Substitutions in an antibody Fv modelled against a bacterial PH domain-containing protein

The target was a bacterial PH domain-containing protein, with the sequence: MHITKVRARDVRRDKHADRVSGVLLLETESGQISLNVTAPAKEASDDALWLDALRQLRRLPEFRRDVTRITLAASALDGMCAEA

The starting Fv, its heavy chain (HC) and light chain (LC) each numbered sequentially, was: VH: EVQLQQSGPELVQPGASVKISCKTSGYTFTRKIMHWVKQSHGKSLEWIGGIRPARGDASYKQSFKDKATLTVDKSSSTAYMELNSLTSEDSAVYYCATRSSRYWGQGTLVTVSA VL: DILLTQSPAILSVSPGERVSFSCRASQSIYQLLHWFQQRINGSPRLLIEYASNLASGIPSRFSGSGSGTDFTLTINSVESEDIADYYCQQHLIFRSTFGSGTKLEIK

Predicted structure:
Amino acid sequence: MHITKVRARDVRRDKHADRVSGVLLLETESGQISLNVTAPAKEASDDALWLDALRQLRRLPEFRRDVTRITLAASALDGMCAEA
Amino acid sequence: EVQLQQSGPELVQPGASVKISCKTSGYTFTRKIMHWVKQSHGKSLEWIGGIRPARGDASYKQSFKDKATLTVDKSSSTAYMELNSLTSEDSAVYYCATRSSRYWGQGTLVTVSA
Amino acid sequence: DILLTQSPAILSVSPGERVSFSCRASQSIYQLLHWFQQRINGSPRLLIEYASNLASGIPSRFSGSGSGTDFTLTINSVESEDIADYYCQQHLIFRSTFGSGTKLEIK
């Protein structure tokens, strides 16, 4: 899987649960992948949500044995911004 | 050809502020994150923070949150870092670089006099 | 933060020798590690991207290997122009971190 672009959508803070959640859209060579992501609000950042997406991806059968199958373009994270 | 051209050396008094510029050319300024890096004499590289030019939002290393302010001017494709309340601990070379680290500015020497 | 530990702090070798630099990450960064050279009074120069991909214009005597937490930069046959400091940098997350560096000296 080669990820060329990561974008964030619908990023919301749940003050009651003290968490941030959102949707990451991963553009890959074979198409777009959408992941629901969350992180504790104290640690919430684009990095925390992105790391949650990676954690979910590496649990997939094809990646659990060889995490090197996940690659990123050099600018893939440059466009990771919350958008409405 | 990509270029990151930084402003010239600064000699400043303790307590002053300095604003370093990083003028870019040869790529779409708003599509790449700009990073700033500190290197004290004889020491390693230290990440200060980064800014998304399209949004103008910045993220900082904790130790620099009260020291540095990152801004951009999209119309001139220029990134800025302002350092406030300067002390001798802030004397260093400061670099701008794209997040990919493929392109680096030439560095700006900041010297805080006694 | 993702901590990068470089070892050794200093490597001292003769011209023509093979030398290896180590970088260890505090958590898996997959292959998202870059290596840099910095000569005295110079800006950092990208050598290797994504652990093993030689950057444009870099001599083929440089190579990189590793994934996960353990990474190696190798100079197959050291030349005098290779006297420099060498750094690793992680690119997994927005908040970048650098290793402490390894100084290469030529005997």

All structures and changes in binding were computed, and none was measured.

1. HC Ser59, in CDR-H2, was changed to Pro. The serine's contacts were unknown because the starting design, which served as the template, could not be placed reliably on the target. In comparison to the template, the variant showed essentially no change in predicted affinity and was not kept. The proline made no consistent contact with the target.

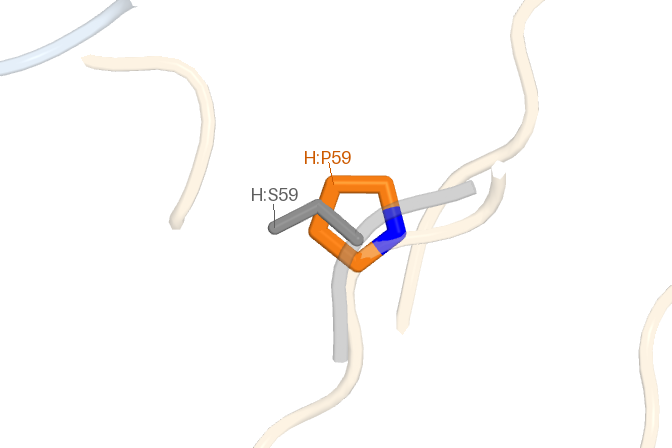
HC Ser59 to Pro, with the old side chain gray and the new one orange; target residues, otherwise blue, are too distant to appear. Dashes in these pictures mark polar contacts in a single prediction; the description keeps to bonds found in a majority of the models.

2. HC Arg52 to Gly in CDR-H2 was combined with LC Leu92 to Arg in CDR-L3, neither original residue having known partners. Given these substitutions, the variant was expected to fall short of the template in binding and was dropped. Its placement was uncertain, and the effects of removing one arginine and adding another could not be separated.

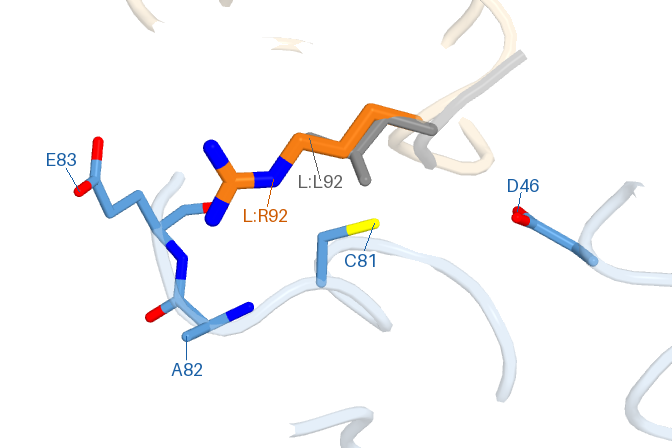
LC Leu92 to Arg, with target Asp46, Cys81, Ala82 and Glu83.

3. LC Tyr30 to Lys replaced a CDR-L1 ring of undetermined contacts with a flexible, positive side chain. Judged against the template, the variant's predicted hold on the target was looser, and it was discarded. No dependable structure emerged, but the position may have needed the broad packing surface of a ring.

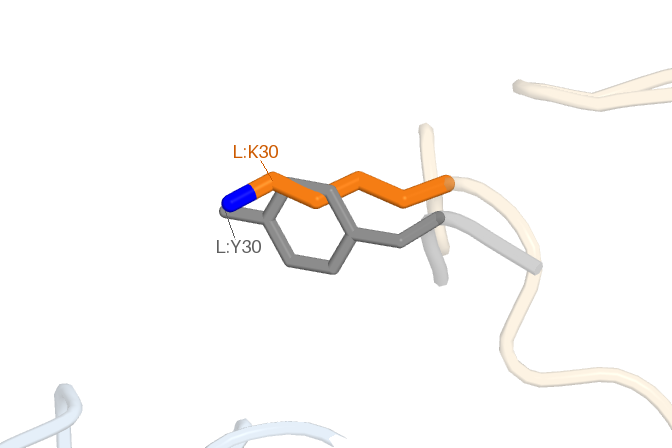
LC Tyr30 to Lys, with no target residue near enough to be shown.

4. HC Arg31 to His in CDR-H1 accompanied LC Phe94 to Asn in CDR-L3, both at sites with unresolved contacts. The predicted effect on affinity was detrimental, so the template stood. The complex remained ill defined, and either the reduced positive charge or the lost phenyl ring could have been responsible.

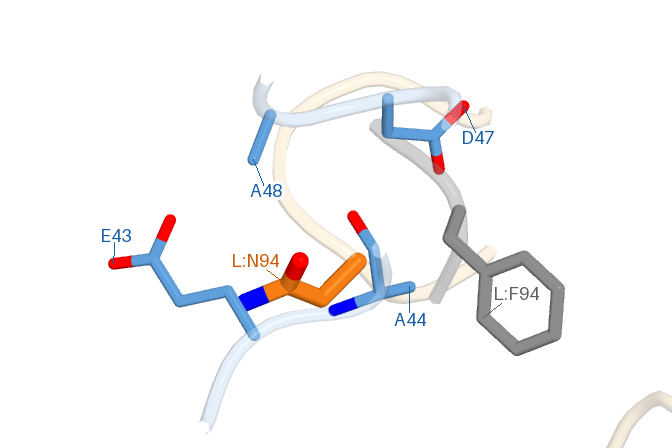
LC Phe94 to Asn, with target Glu43, Ala44, Asp47 and Ala48.

5. HC Arg52 to Val and HC Arg99 to Leu made two charged residues of unknown role, in CDR-H2 and CDR-H3, hydrophobic. The model indicated that the pair weakened the interface, and both were rejected. No contacts could be assigned, although losing positive charge and hydrogen-bond donors may have been unfavorable against a target with acidic patches.

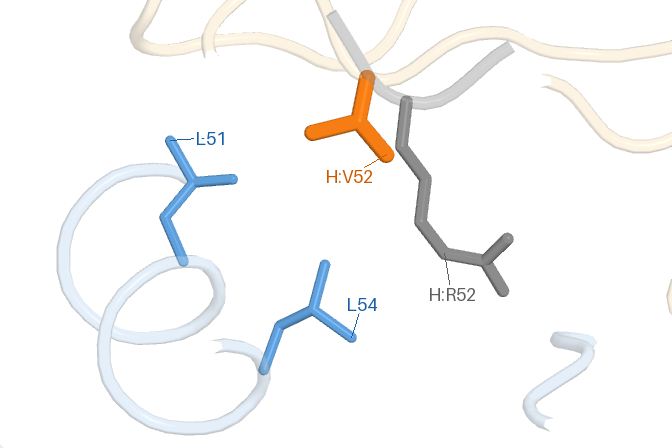
HC Arg52 to Val, with target Leu51 and Leu54.

6. HC Arg31 to Tyr was paired with LC Ile93 to Asn in CDR-L3, again without known starting contacts. Compared with the template, this binder showed a loss of predicted affinity and was set aside. Its orientation was too uncertain to explain the loss or attribute it to either substitution.

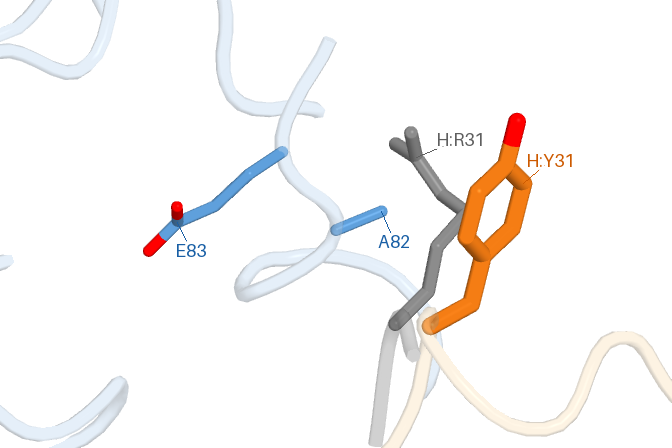
HC Arg31 to Tyr, with target Ala82 and Glu83.

7. LC Ala51 to Leu enlarged a CDR-L2 residue whose target neighbors were undefined. Given this substitution, the variant was expected to roughly equal the template in binding, and alanine was retained. The extra hydrophobic bulk did not settle the Fv on the target.

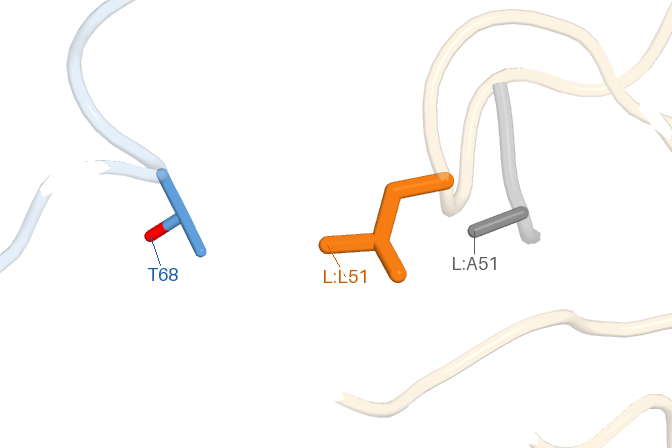
LC Ala51 to Leu, with target Thr68.

8. LC Ile93 to Asp and LC Phe94 to Leu altered adjacent CDR-L3 residues with no established partners. Judged against the template, the modelled hold was looser, and neither was adopted. The new contacts were also unresolved. Exchanging hydrophobic surface for a carboxylate, which is costly to bury, was one possible cause.

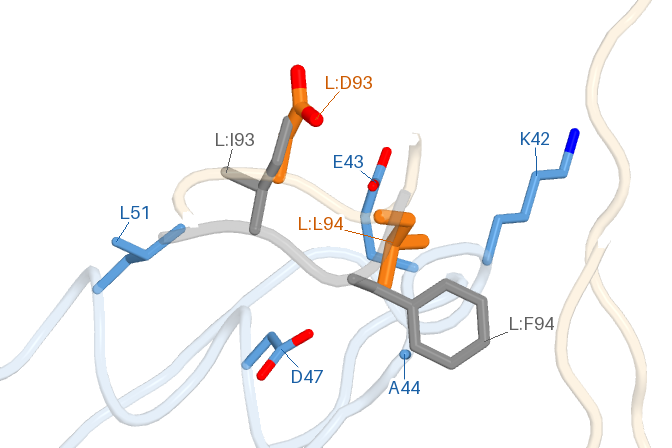
LC Ile93 to Asp and Phe94 to Leu, with target Lys42, Glu43, Ala44, Asp47 and Leu51.

9. LC Tyr50 to Trp put a larger ring at a CDR-L2 position whose contacts had not been determined. No appreciable effect on affinity was expected, and tyrosine stayed. The tryptophan lay against target Ala73 and Ala74, where it apparently offered little that the smaller ring could not.

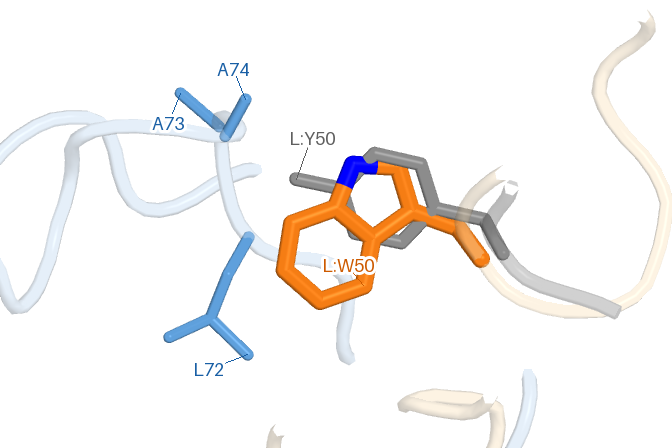
LC Tyr50 to Trp, with target Leu72, Ala73 and Ala74.

10. LC Phe94 to Asn was tested alone, the phenylalanine's partners still unknown. According to the model it weakened the interface, and it was not carried forward. Although no reliable structure resulted, this substitution was unfavorable without its companion from trial 4, suggesting that a small polar amide could not stand in for the ring.

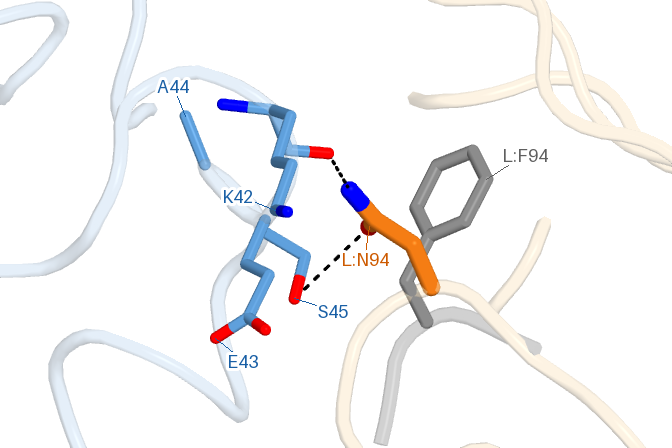
LC Phe94 to Asn, with target Lys42, Glu43, Ala44 and Ser45.

11. LC His91 to Lys placed a positive charge at a CDR-L3 site with no assigned contacts. In comparison to the template, predicted affinity was about the same, so histidine remained. The lysine only grazed target Leu77, whose hydrocarbon side chain offered no partner for its charge.

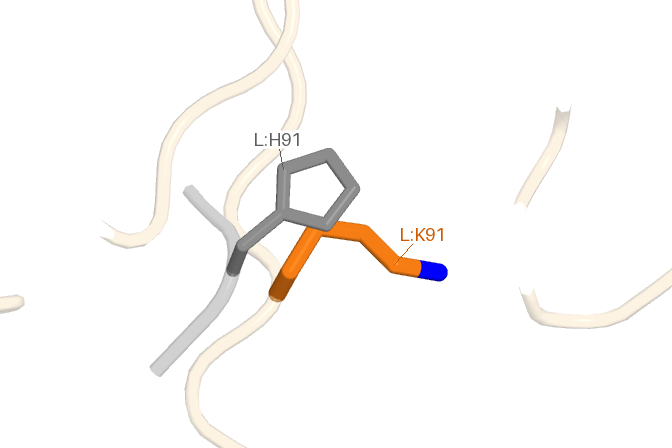
LC His91 to Lys, with no target residue close enough to be drawn.

12. LC Leu32 to Phe and LC Leu92 to Tyr replaced two leucines of uncertain surroundings, in CDR-L1 and CDR-L3, with aromatic residues. The variant was expected to fall short of the template in binding and was discarded. Rigid rings may have fitted less readily than leucines, but no trustworthy placement was available to confirm this.

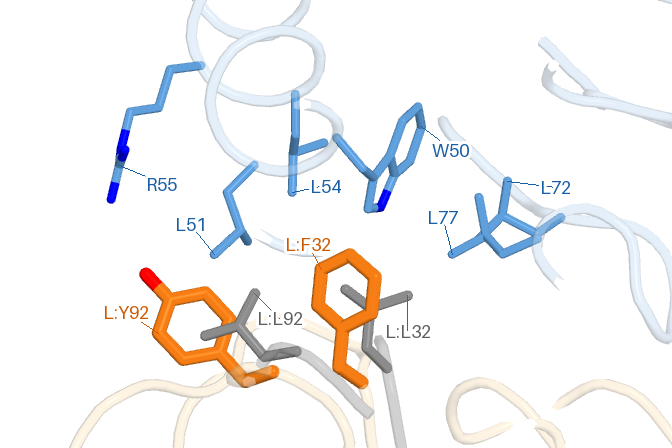
LC Leu32 to Phe and Leu92 to Tyr, with target Trp50, Leu51, Leu54, Arg55, Leu72 and Leu77.

13. LC Phe94 to Tyr added a hydroxyl to a ring whose contacts remained undefined. The predicted hold was neither firmer nor looser than the template's, and phenylalanine was kept. The complex was again unresolved, but tolerance of Tyr, beside the losses with Asn and the Leu-containing pair, suggested an aromatic preference.

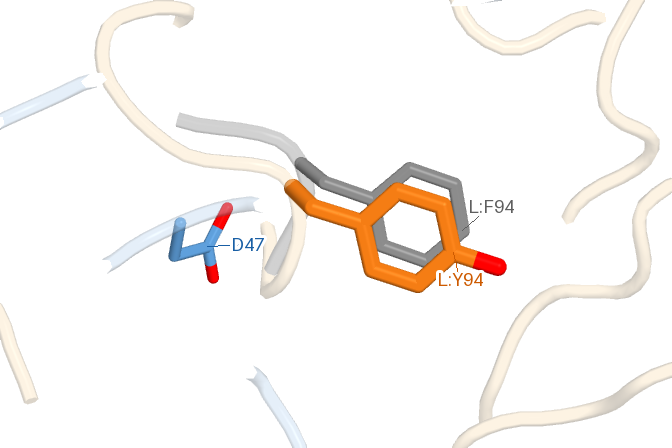
LC Phe94 to Tyr, with target Asp47.

14. LC Gln31 to Val exchanged a polar CDR-L1 residue, with no known partners, for a short, branched hydrophobic one. The predicted effect on affinity was strongly beneficial, and the variant became the template. The Fv now took a defined position, with the valine lightly touching target Val67, Thr68 and Ile70. Such slight contacts hardly explained so large a gain; perhaps the compact side chain let the surrounding loop settle against this largely nonpolar patch.

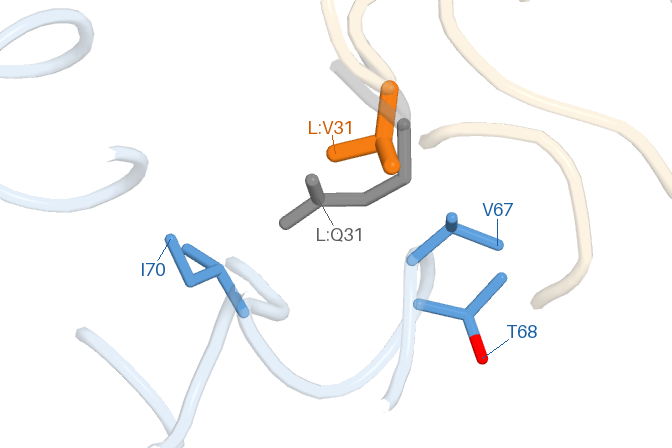
LC Gln31 to Val, with target Val67, Thr68 and Ile70.

15. LC Asn53 to Gln lengthened a CDR-L2 side chain that had only brushed target Leu72. The model indicated a stronger interface, and this variant became the template. The glutamine rested against target Thr71 and hydrogen-bonded to the backbone of Leu72, while LC Leu32 gained packing against target Trp50. The extra methylene probably brought the amide within reach of the main chain.

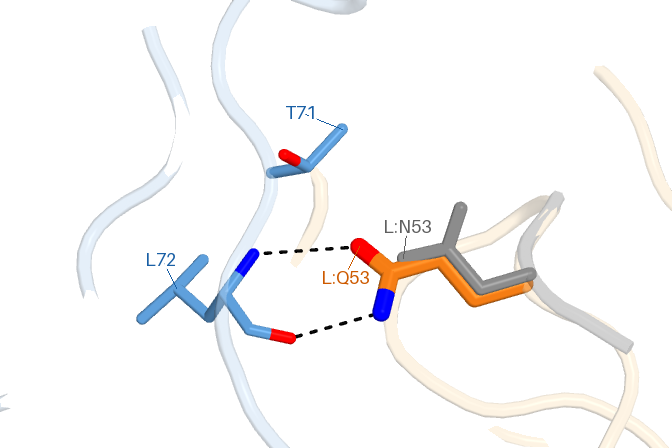
LC Asn53 to Gln, with target Thr71 and Leu72.

16. HC Arg102 to Phe in CDR-H3 was combined with LC Tyr30 to Leu. The arginine had made marginal contact with target Ala74, whereas the tyrosine had spanned target Leu51, Leu54, Arg55, Arg58 and Val67. Compared with the template, the binder showed a large loss of predicted affinity and was rejected. HC Phe102 found no stable partner, and LC Leu30 reached only target Val67 and Ile70. LC Val31 lost its packing against target Val67, and LC Gln53 its backbone hydrogen bond. New hydrogen bonds from HC Ser100 to target Asp78 and from LC Tyr50 to the target Ala74 backbone did not compensate, nor did packing of LC Leu32 against target Leu72. Loss of the tyrosine's broad helical contact was a likely cause, consistent with trial 3, although neither substitution was tested alone.

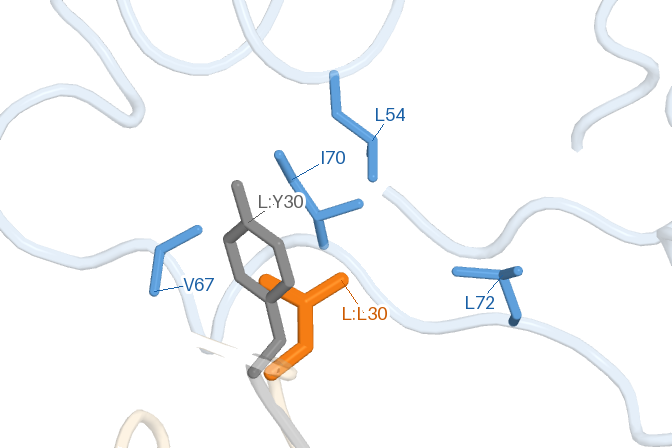
LC Tyr30 to Leu, with target Leu54, Val67, Ile70 and Leu72.

17. HC Ser59 to Pro was paired with HC Arg102 to Trp. The serine had no persistent contact, and the arginine just reached target Ala74. Given both substitutions, the variant was expected to surpass the template in binding, and it became the new template. The proline sat against target Glu43 and Ala44, while the tryptophan made no lasting contact. HC Arg31 and Arg55 gained packing against target Ala82 and Ala84, respectively. Against this, HC Asp57 approached the like-charged target Asp46, HC Arg99 lost its packing with target Leu77, and LC Leu32 lost that with target Trp50. The heavy chain may have settled more favorably against the target's loops. Proline alone had been neutral in trial 1, on a different template, so neither substitution could take sole credit.

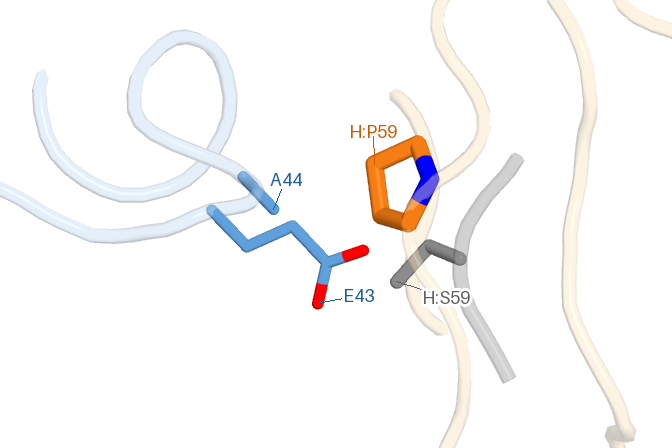
HC Ser59 to Pro, with target Glu43 and Ala44.

18. HC Ala54 to Gly removed the methyl group of a CDR-H2 residue that had rested on target Ala84. Judged against the template, the predicted hold was about as firm, and alanine was retained. The glycine had no regular contact, and HC Arg55 lost both its hydrogen bond to the target Glu83 backbone and its packing against Ala84. These interactions at the target's C-terminal end therefore probably contributed little.

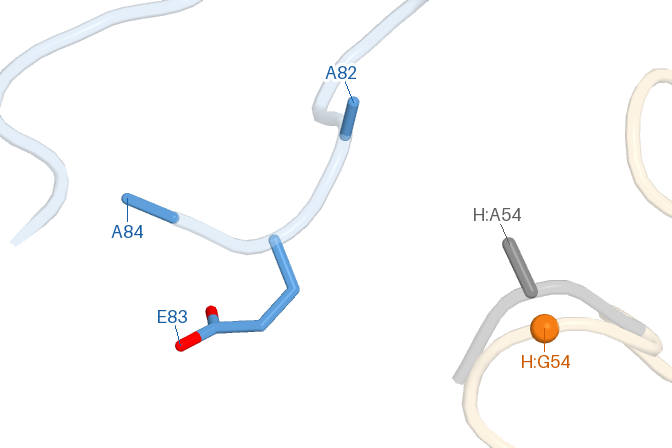
HC Ala54 to Gly, with target Ala82, Glu83 and Ala84.

The best design carried LC Gln31 to Val, LC Asn53 to Gln, HC Ser59 to Pro and HC Arg102 to Trp, and was predicted to bind far better than the starting Fv. Its sequence was: VH: EVQLQQSGPELVQPGASVKISCKTSGYTFTRKIMHWVKQSHGKSLEWIGGIRPARGDAPYKQSFKDKATLTVDKSSSTAYMELNSLTSEDSAVYYCATRSSWYWGQGTLVTVSA VL: DILLTQSPAILSVSPGERVSFSCRASQSIYVLLHWFQQRINGSPRLLIEYASQLASGIPSRFSGSGSGTDFTLTINSVESEDIADYYCQQHLIFRSTFGSGTKLEIK

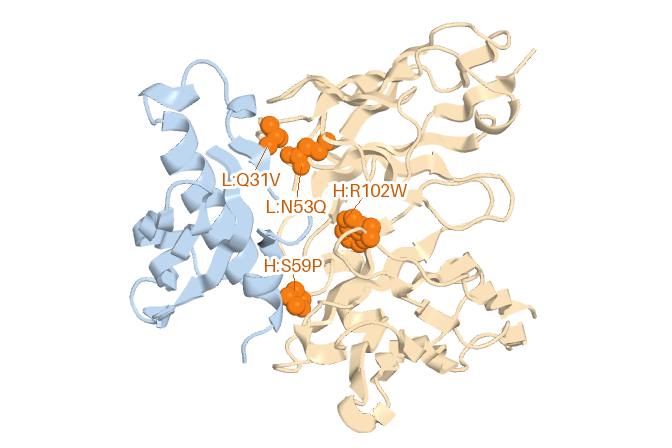
The whole final complex, with the target pale blue, the binder pale orange and the substituted side chains as orange spheres.

The predictions favored a light chain that covered the target's hydrophobic surface and hydrogen-bonded to its backbone. This meant a tyrosine at LC 30 against target Leu54, Arg55, Arg58 and Val67, a compact hydrophobic residue at LC 31 beside target Val67 and Thr68, and an amide at LC 53 long enough to reach the target Leu72 backbone. Either Tyr or Trp served at LC 50. In the confidently modelled final complex, LC Leu32 met target Leu54, LC Leu92 met target Leu51, and LC Ile93 lay against target Trp50, Leu77 and Met80. An aromatic residue was preferred at LC 94, beside target Asp46, while the backbone of LC 93 to 95 hydrogen-bonded to target Asp47.

On the heavy chain, the favored design answered acidic residues with basic ones: HC Lys32, Arg52 and Lys65 formed salt bridges with target Asp78, Asp46 and Glu43, respectively. HC Arg99 hydrogen-bonded to the target Ala74 backbone, and HC Pro59 and Trp102 were favored as a pair. The predictions argued against Lys at LC 30 and Asn at LC 94. Less certainly, because these substitutions came in pairs, they also disfavored Leu at LC 30 or 94, polar residues at LC 93, rings at LC 32 and 92, Arg at LC 92, and replacement of HC Arg31, Arg52 or Arg99.